The starting design was a nanobody modelled against the heat shock protein HSP20 from Syntrophoarchaeum, with its CDR2 lying along one of the target's strands. All structures and mutation effects were inferred by computer prediction, not measured.

Target sequence: MVDLPEEVFTTPPRDPIVDLFLADGEIHVTCELLGVDEESIHVCVKERTLVIHATGGMDIHTREIWLPVPVETDEIKKHYKNGVLEIILKQRSS

Starting nanobody: QVQLQESGGGLVQPGGSLRLSCAASGSIFSKLILGWYRQDPGKGRELVALIQDENIPMYAGSVKGRFTISRDNAKNTVYLEMSSLKPEDTAVYYCNAILPRPGGPDLDFWGQGTQVTVSS

Numbering runs sequentially along each chain, not by an antibody scheme. The nanobody's N55, P57, Y59 and G61 formed backbone hydrogen bonds with the target strand spanning V18 to L22. Beside them, I56 rested against the target's V18, R63 and I65, and M58 against its L20 and P68. The nanobody's I33, Q52, I98 and P100 gathered around target W66, while K64 and D106 made salt bridges with target D19 and R48, respectively. Each mutant was built on and compared with the baseline, the best design up to that point.

Q52I/P57M/M58Y/I98L ranked far lower than the starting design. Q52 had hydrogen-bonded to the backbone of target W66, which an isoleucine side chain cannot do, and tyrosine put a rigid ring where flexible M58 had met target L20 and P68. Either could have hurt, but the mutant could not be placed reliably on the target, so its contacts were unknown.

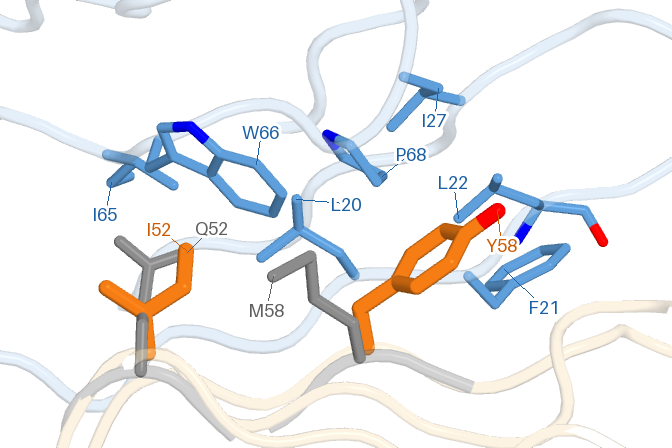
M58Y and Q52I laid onto the baseline pose near target L20, W66 and P68, with old side chains gray, new ones orange and target residues blue. Each close-up shows one of several predicted models, with close polar atoms joined by dashes; a bond that most other predictions lack is treated as absent in the text.

N55K/Y59F/I98M/D106E was predicted to weaken binding greatly. F59 kept the backbone bonds to target L20 and L22, but K55 lost the one to V18. M98 no longer stayed against target W66, and E106 only grazed R48 despite keeping its negative charge. With losses scattered across the interface, no single mutation could be blamed.

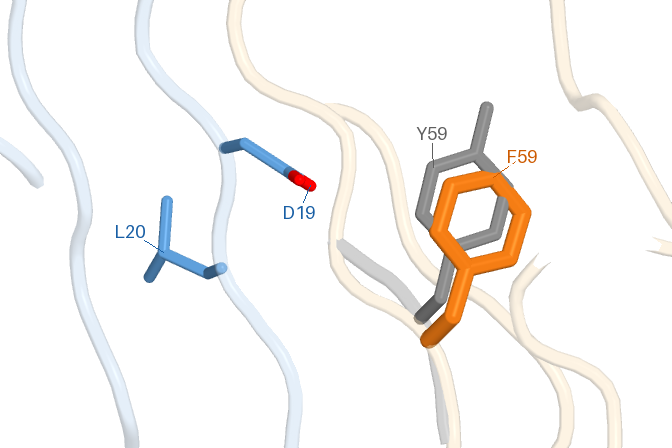
Y59F beside target D19 and L20.

I33Y/Q52I/I56L/Y59I also ranked far lower, and yielded no dependable model of the complex. It removed the amide at position 52, altered the branching of the residue lying on target V18, R63 and I65, and put a ring next to target W66. Which of these mattered remained unclear.

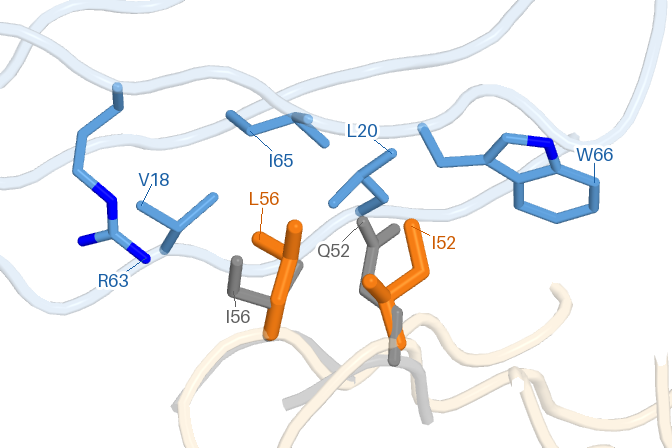
I56L and Q52I on the baseline pose, with target V18, L20, R63, I65 and W66.

With L50V/M58S, predicted binding weakened sharply. V50 settled against target W66, which L50 had only brushed, but the short, polar S58 touched L20 without reaching P68. Although some contacts formed elsewhere, N55 lost its backbone bond to target V18 and I56 left I65. Shrinking both hydrophobic side chains may have shifted how CDR2 sat.

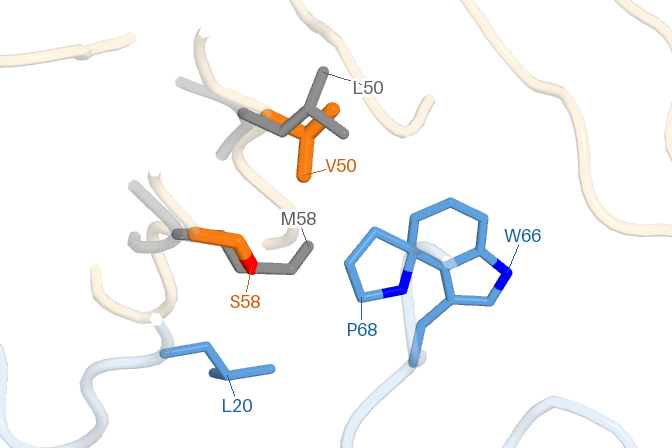
M58S and L50V near target L20, W66 and P68.

I33F/D106Y ranked far below the baseline. F33 stayed on target W66, while Y106 traded the salt bridge with target R48 for packing against R48 and W66. I56 also lost touch with target R63, and P100 with W66. The added aromatic surface apparently did not make up for what was lost.

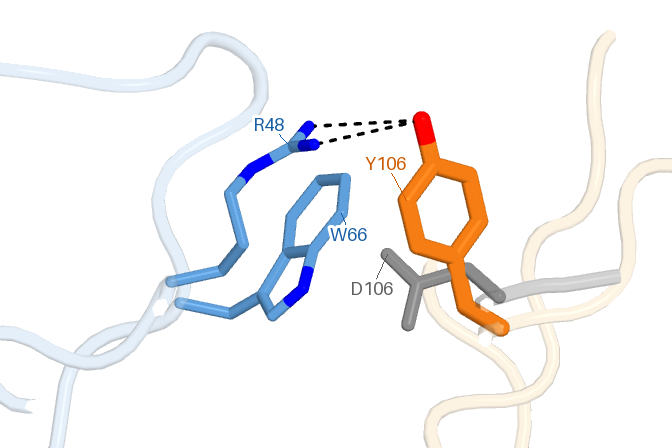
D106Y with target R48 and W66, the old binder laid onto the new pose.

N55F/M58V was predicted to weaken binding by a wide margin. F55 gave up the backbone bond to target V18 and merely skimmed D15, and I56 again parted from target R63. V58 still reached target L20 and P68, so the visible damage lay around position 55, though valine could have contributed.

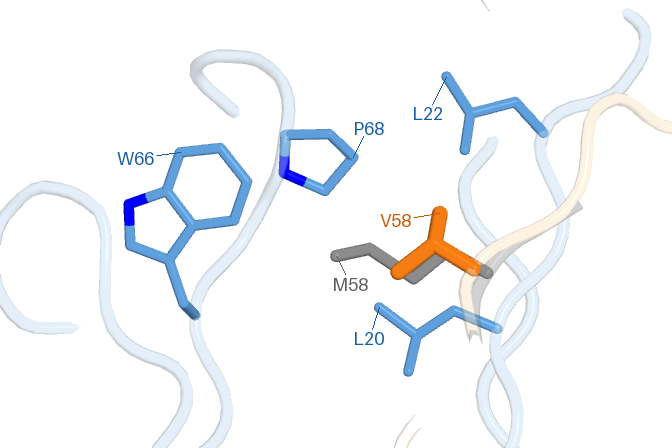
M58V among target L20, L22, W66 and P68.

I33F/P57R ranked far higher and became the baseline. Proline had rested on target D19 and bonded to the backbone of L20. Arginine kept that bond, added a backbone bond to V18 and formed a salt bridge with D19. Unlike proline, it has a backbone NH to donate, which probably improved the strand pairing. F33 remained on target W66, which gained packing from L50 and a hydrogen bond from D106 while losing P100. The contacts pointed to P57R, but neither mutation was tested alone.

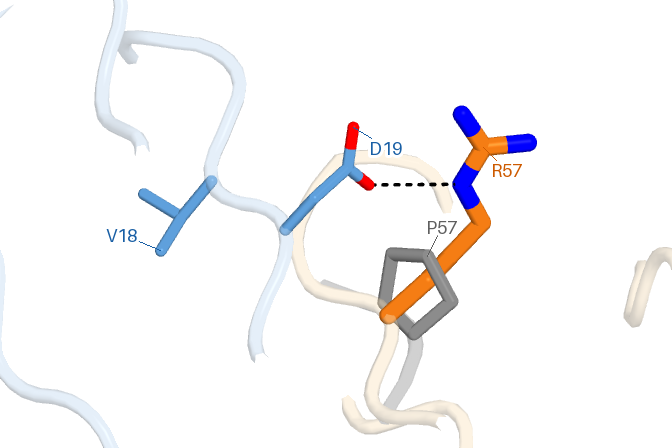
P57R alongside target V18 and D19.

On this new baseline, F33M/I56M ranked far lower and had no trustworthy placement. F33 had lain against target W66, and I56 against V18, R63 and I65. Methionine is hydrophobic too, but it is more flexible and may have been a poor substitute for the compact, branched isoleucine.

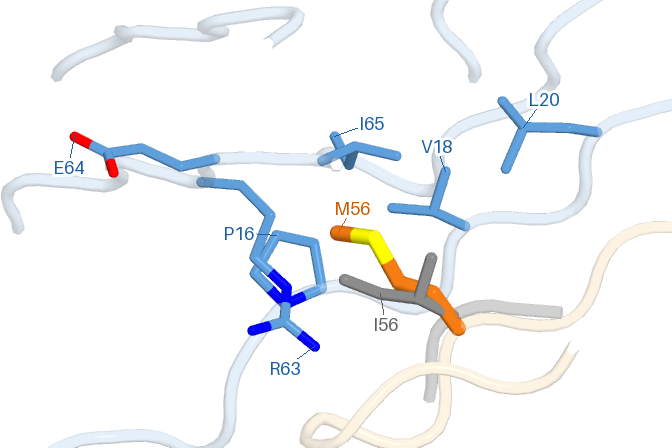
I56M overlaid on the baseline pose near target V18, R63 and I65.

F33Y/R57S left predicted binding essentially unchanged and was not carried forward. Y33 still met target W66. S57 retained the backbone bonds to target V18 and L20 and replaced the D19 salt bridge with a hydrogen bond. This suggested that position 57 needed no positive charge if it offered backbone pairing and a polar contact with D19.

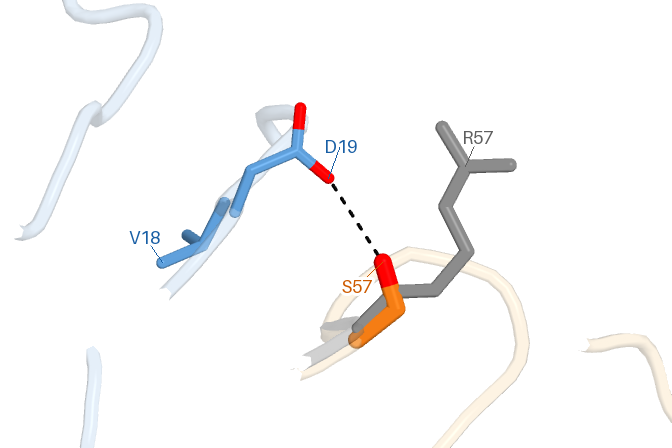
R57S next to target V18 and D19.

F33I/L50I/D53I/M58H was predicted to weaken binding severely, and its position on the target was uncertain. D53I removed the charge that had paired with target R63, while M58H brought a polar ring to the hydrophobic patch of target L20, L22 and P68. Both were plausible liabilities, though the other mutations also changed residues touching target W66.

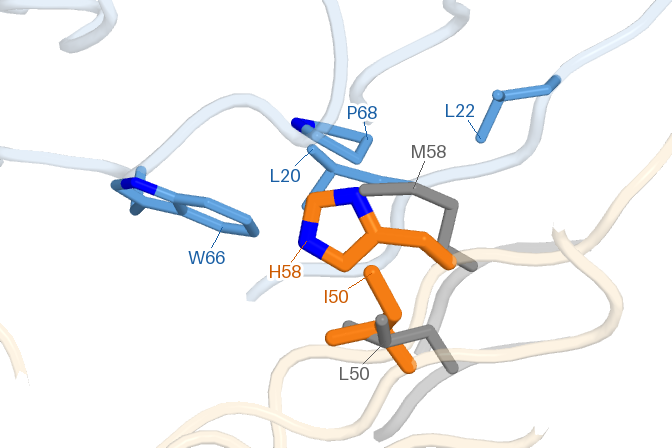
M58H and L50I with target L20, L22, W66 and P68.

Q52N/R57Y ranked far lower, again without a reliable complex. Asparagine keeps glutamine's amide but is one carbon shorter, so it may have fallen short of the target W66 backbone. Tyrosine at 57 could still pair through its backbone in principle, but offered target D19 a bulky ring in place of a charge.

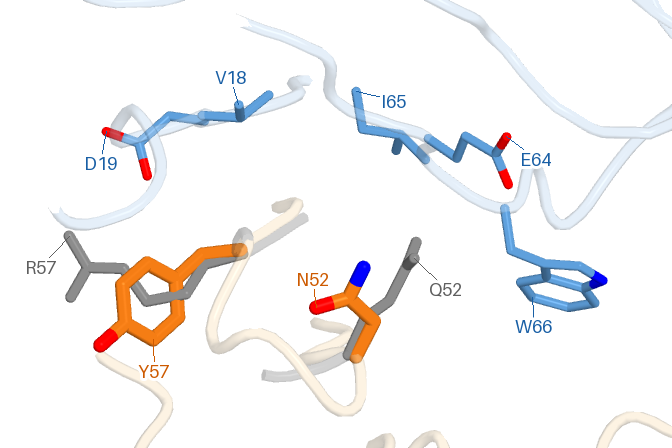
R57Y and Q52N set on the baseline pose, with target V18, D19, E64, I65 and W66.

Y59H/I98L ranked about level with the baseline, which was retained. H59 preserved the backbone bonds to target L20 and L22 and lay against F21 as tyrosine had. L98 stayed on target W66, although D106 lost its hydrogen bond there. Both positions seemed to tolerate a broadly similar side chain.

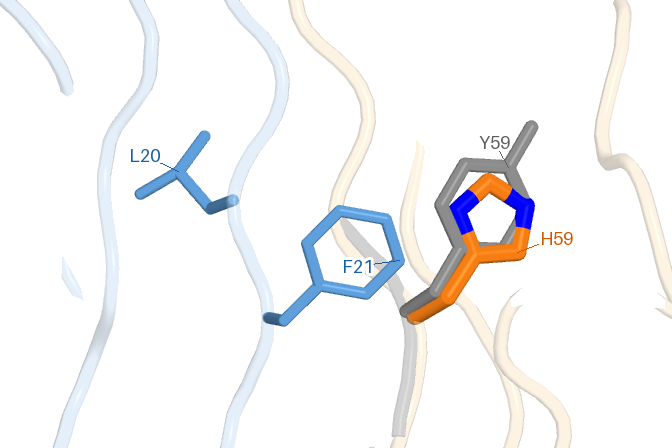
Y59H beside target L20 and F21.

For N55K/R57N/Y59E/I98T, the prediction was much weaker binding. The backbone pairing survived, and K55 even gained a salt bridge with target D15. However, N57 did not engage target D19, E59 no longer lay against F21, and T98 presented a more polar surface to W66. Backbone bonds alone were apparently not enough without suitable side chains.

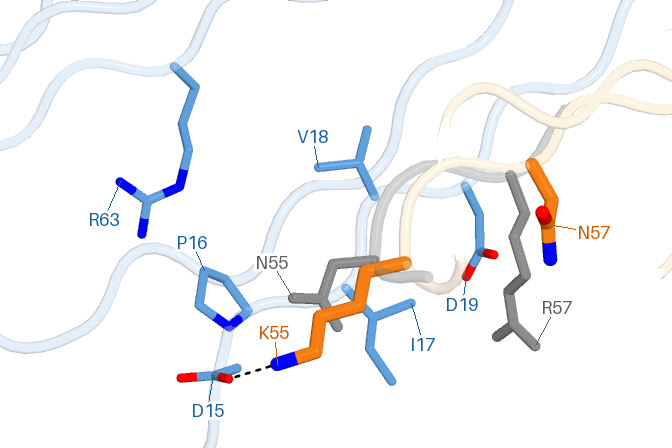
N55K and R57N near target D15, V18, D19 and R63.

F33I/M58L/I98V/G104L ranked higher and was adopted as the baseline. L58 covered target L20 and P68, though it dropped methionine's contact with L22, and the nanobody's L47 and L50 now reached P68 too. The restored I33 and the smaller V98 both touched target W66, while L104, like the glycine before it, made no lasting contact. Better hydrophobic packing around P68 was a possible explanation, but the mutations' effects could not be separated.

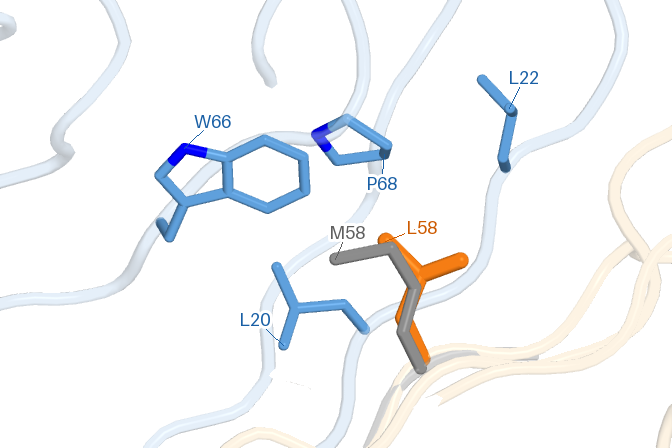
M58L among target L20, L22, W66 and P68.

I33W/L50F/I56M/V98T ranked far below that baseline and could not be positioned with confidence. Large rings replaced the aliphatic side chains on target W66 and P68, possibly crowding them. The mutant also carried M56 and T98, each seen earlier in a poorly ranked combination.

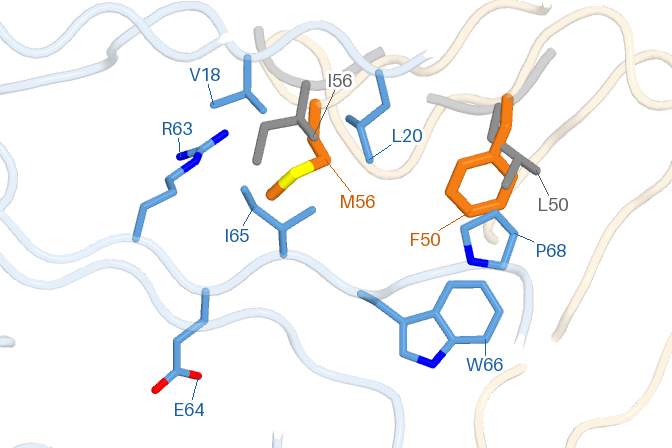
I56M and L50F laid onto the baseline pose near target V18, I65, W66 and P68.

D53Y/I56R was predicted to weaken binding substantially, with no credible bound arrangement. D53 had formed a salt bridge with target R63, despite lying near the like-charged D15, and I56 had nestled against V18, R63 and I65. Removing the acid and placing a positive charge beside R63 may have turned attraction into repulsion.

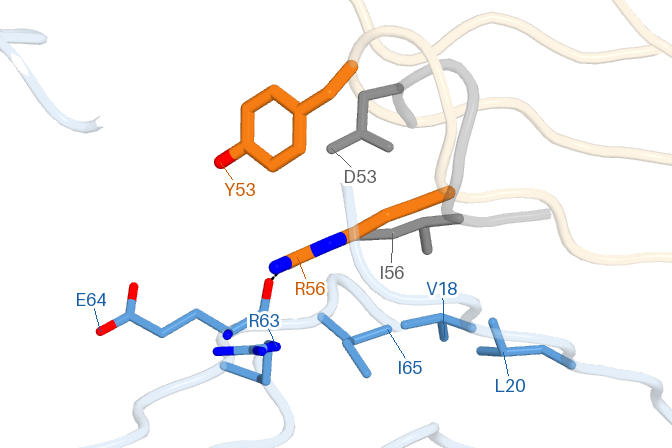
I56R and D53Y on the baseline pose, with target V18, L20, R63, E64 and I65.

The best design overall carried P57R/M58L/I98V/G104L, with position 33 back at isoleucine. It ranked far higher than the starting nanobody, and its interface was predicted with confidence.

Final nanobody: QVQLQESGGGLVQPGGSLRLSCAASGSIFSKLILGWYRQDPGKGRELVALIQDENIRLYAGSVKGRFTISRDNAKNTVYLEMSSLKPEDTAVYYCNAVLPRPGLPDLDFWGQGTQVTVSS

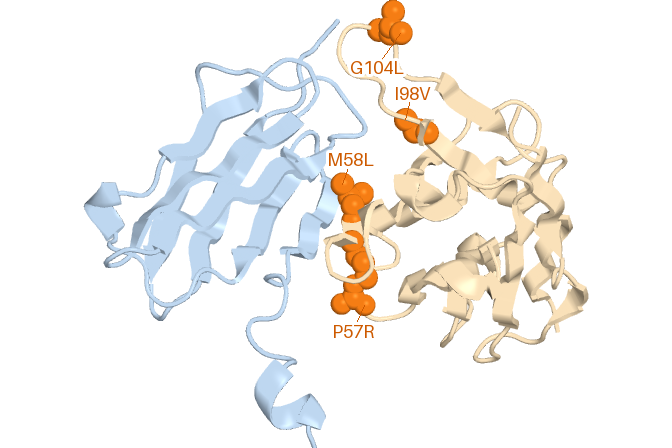
The final complex, with the target pale blue, the nanobody pale orange and side chains that differ from the start as orange spheres.

Against this target, the predictions favored a binder that paired its backbone with the V18 to L22 strand through positions 55, 57, 59 and 61. Position 57 did best with a free backbone NH and a side chain that engaged target D19, as arginine and serine did. Around that pairing, the preferred designs had isoleucine at 56, leucine or methionine at 58 over target L20 and P68, and tyrosine or histidine at 59 against target F21. They also kept Q52 for the backbone of target W66 and D53 for target R63. The W66 side chain accepted several partners: isoleucine, phenylalanine or tyrosine at binder position 33, and isoleucine, leucine or valine at 98.

The predictions disfavored mutants that replaced the binder's Q52, D53, N55, I56 or D106, changed L50, or put a polar, aromatic or short side chain at 58. Because those mutations always came with others, they are best read as cautions about each position rather than isolated effects.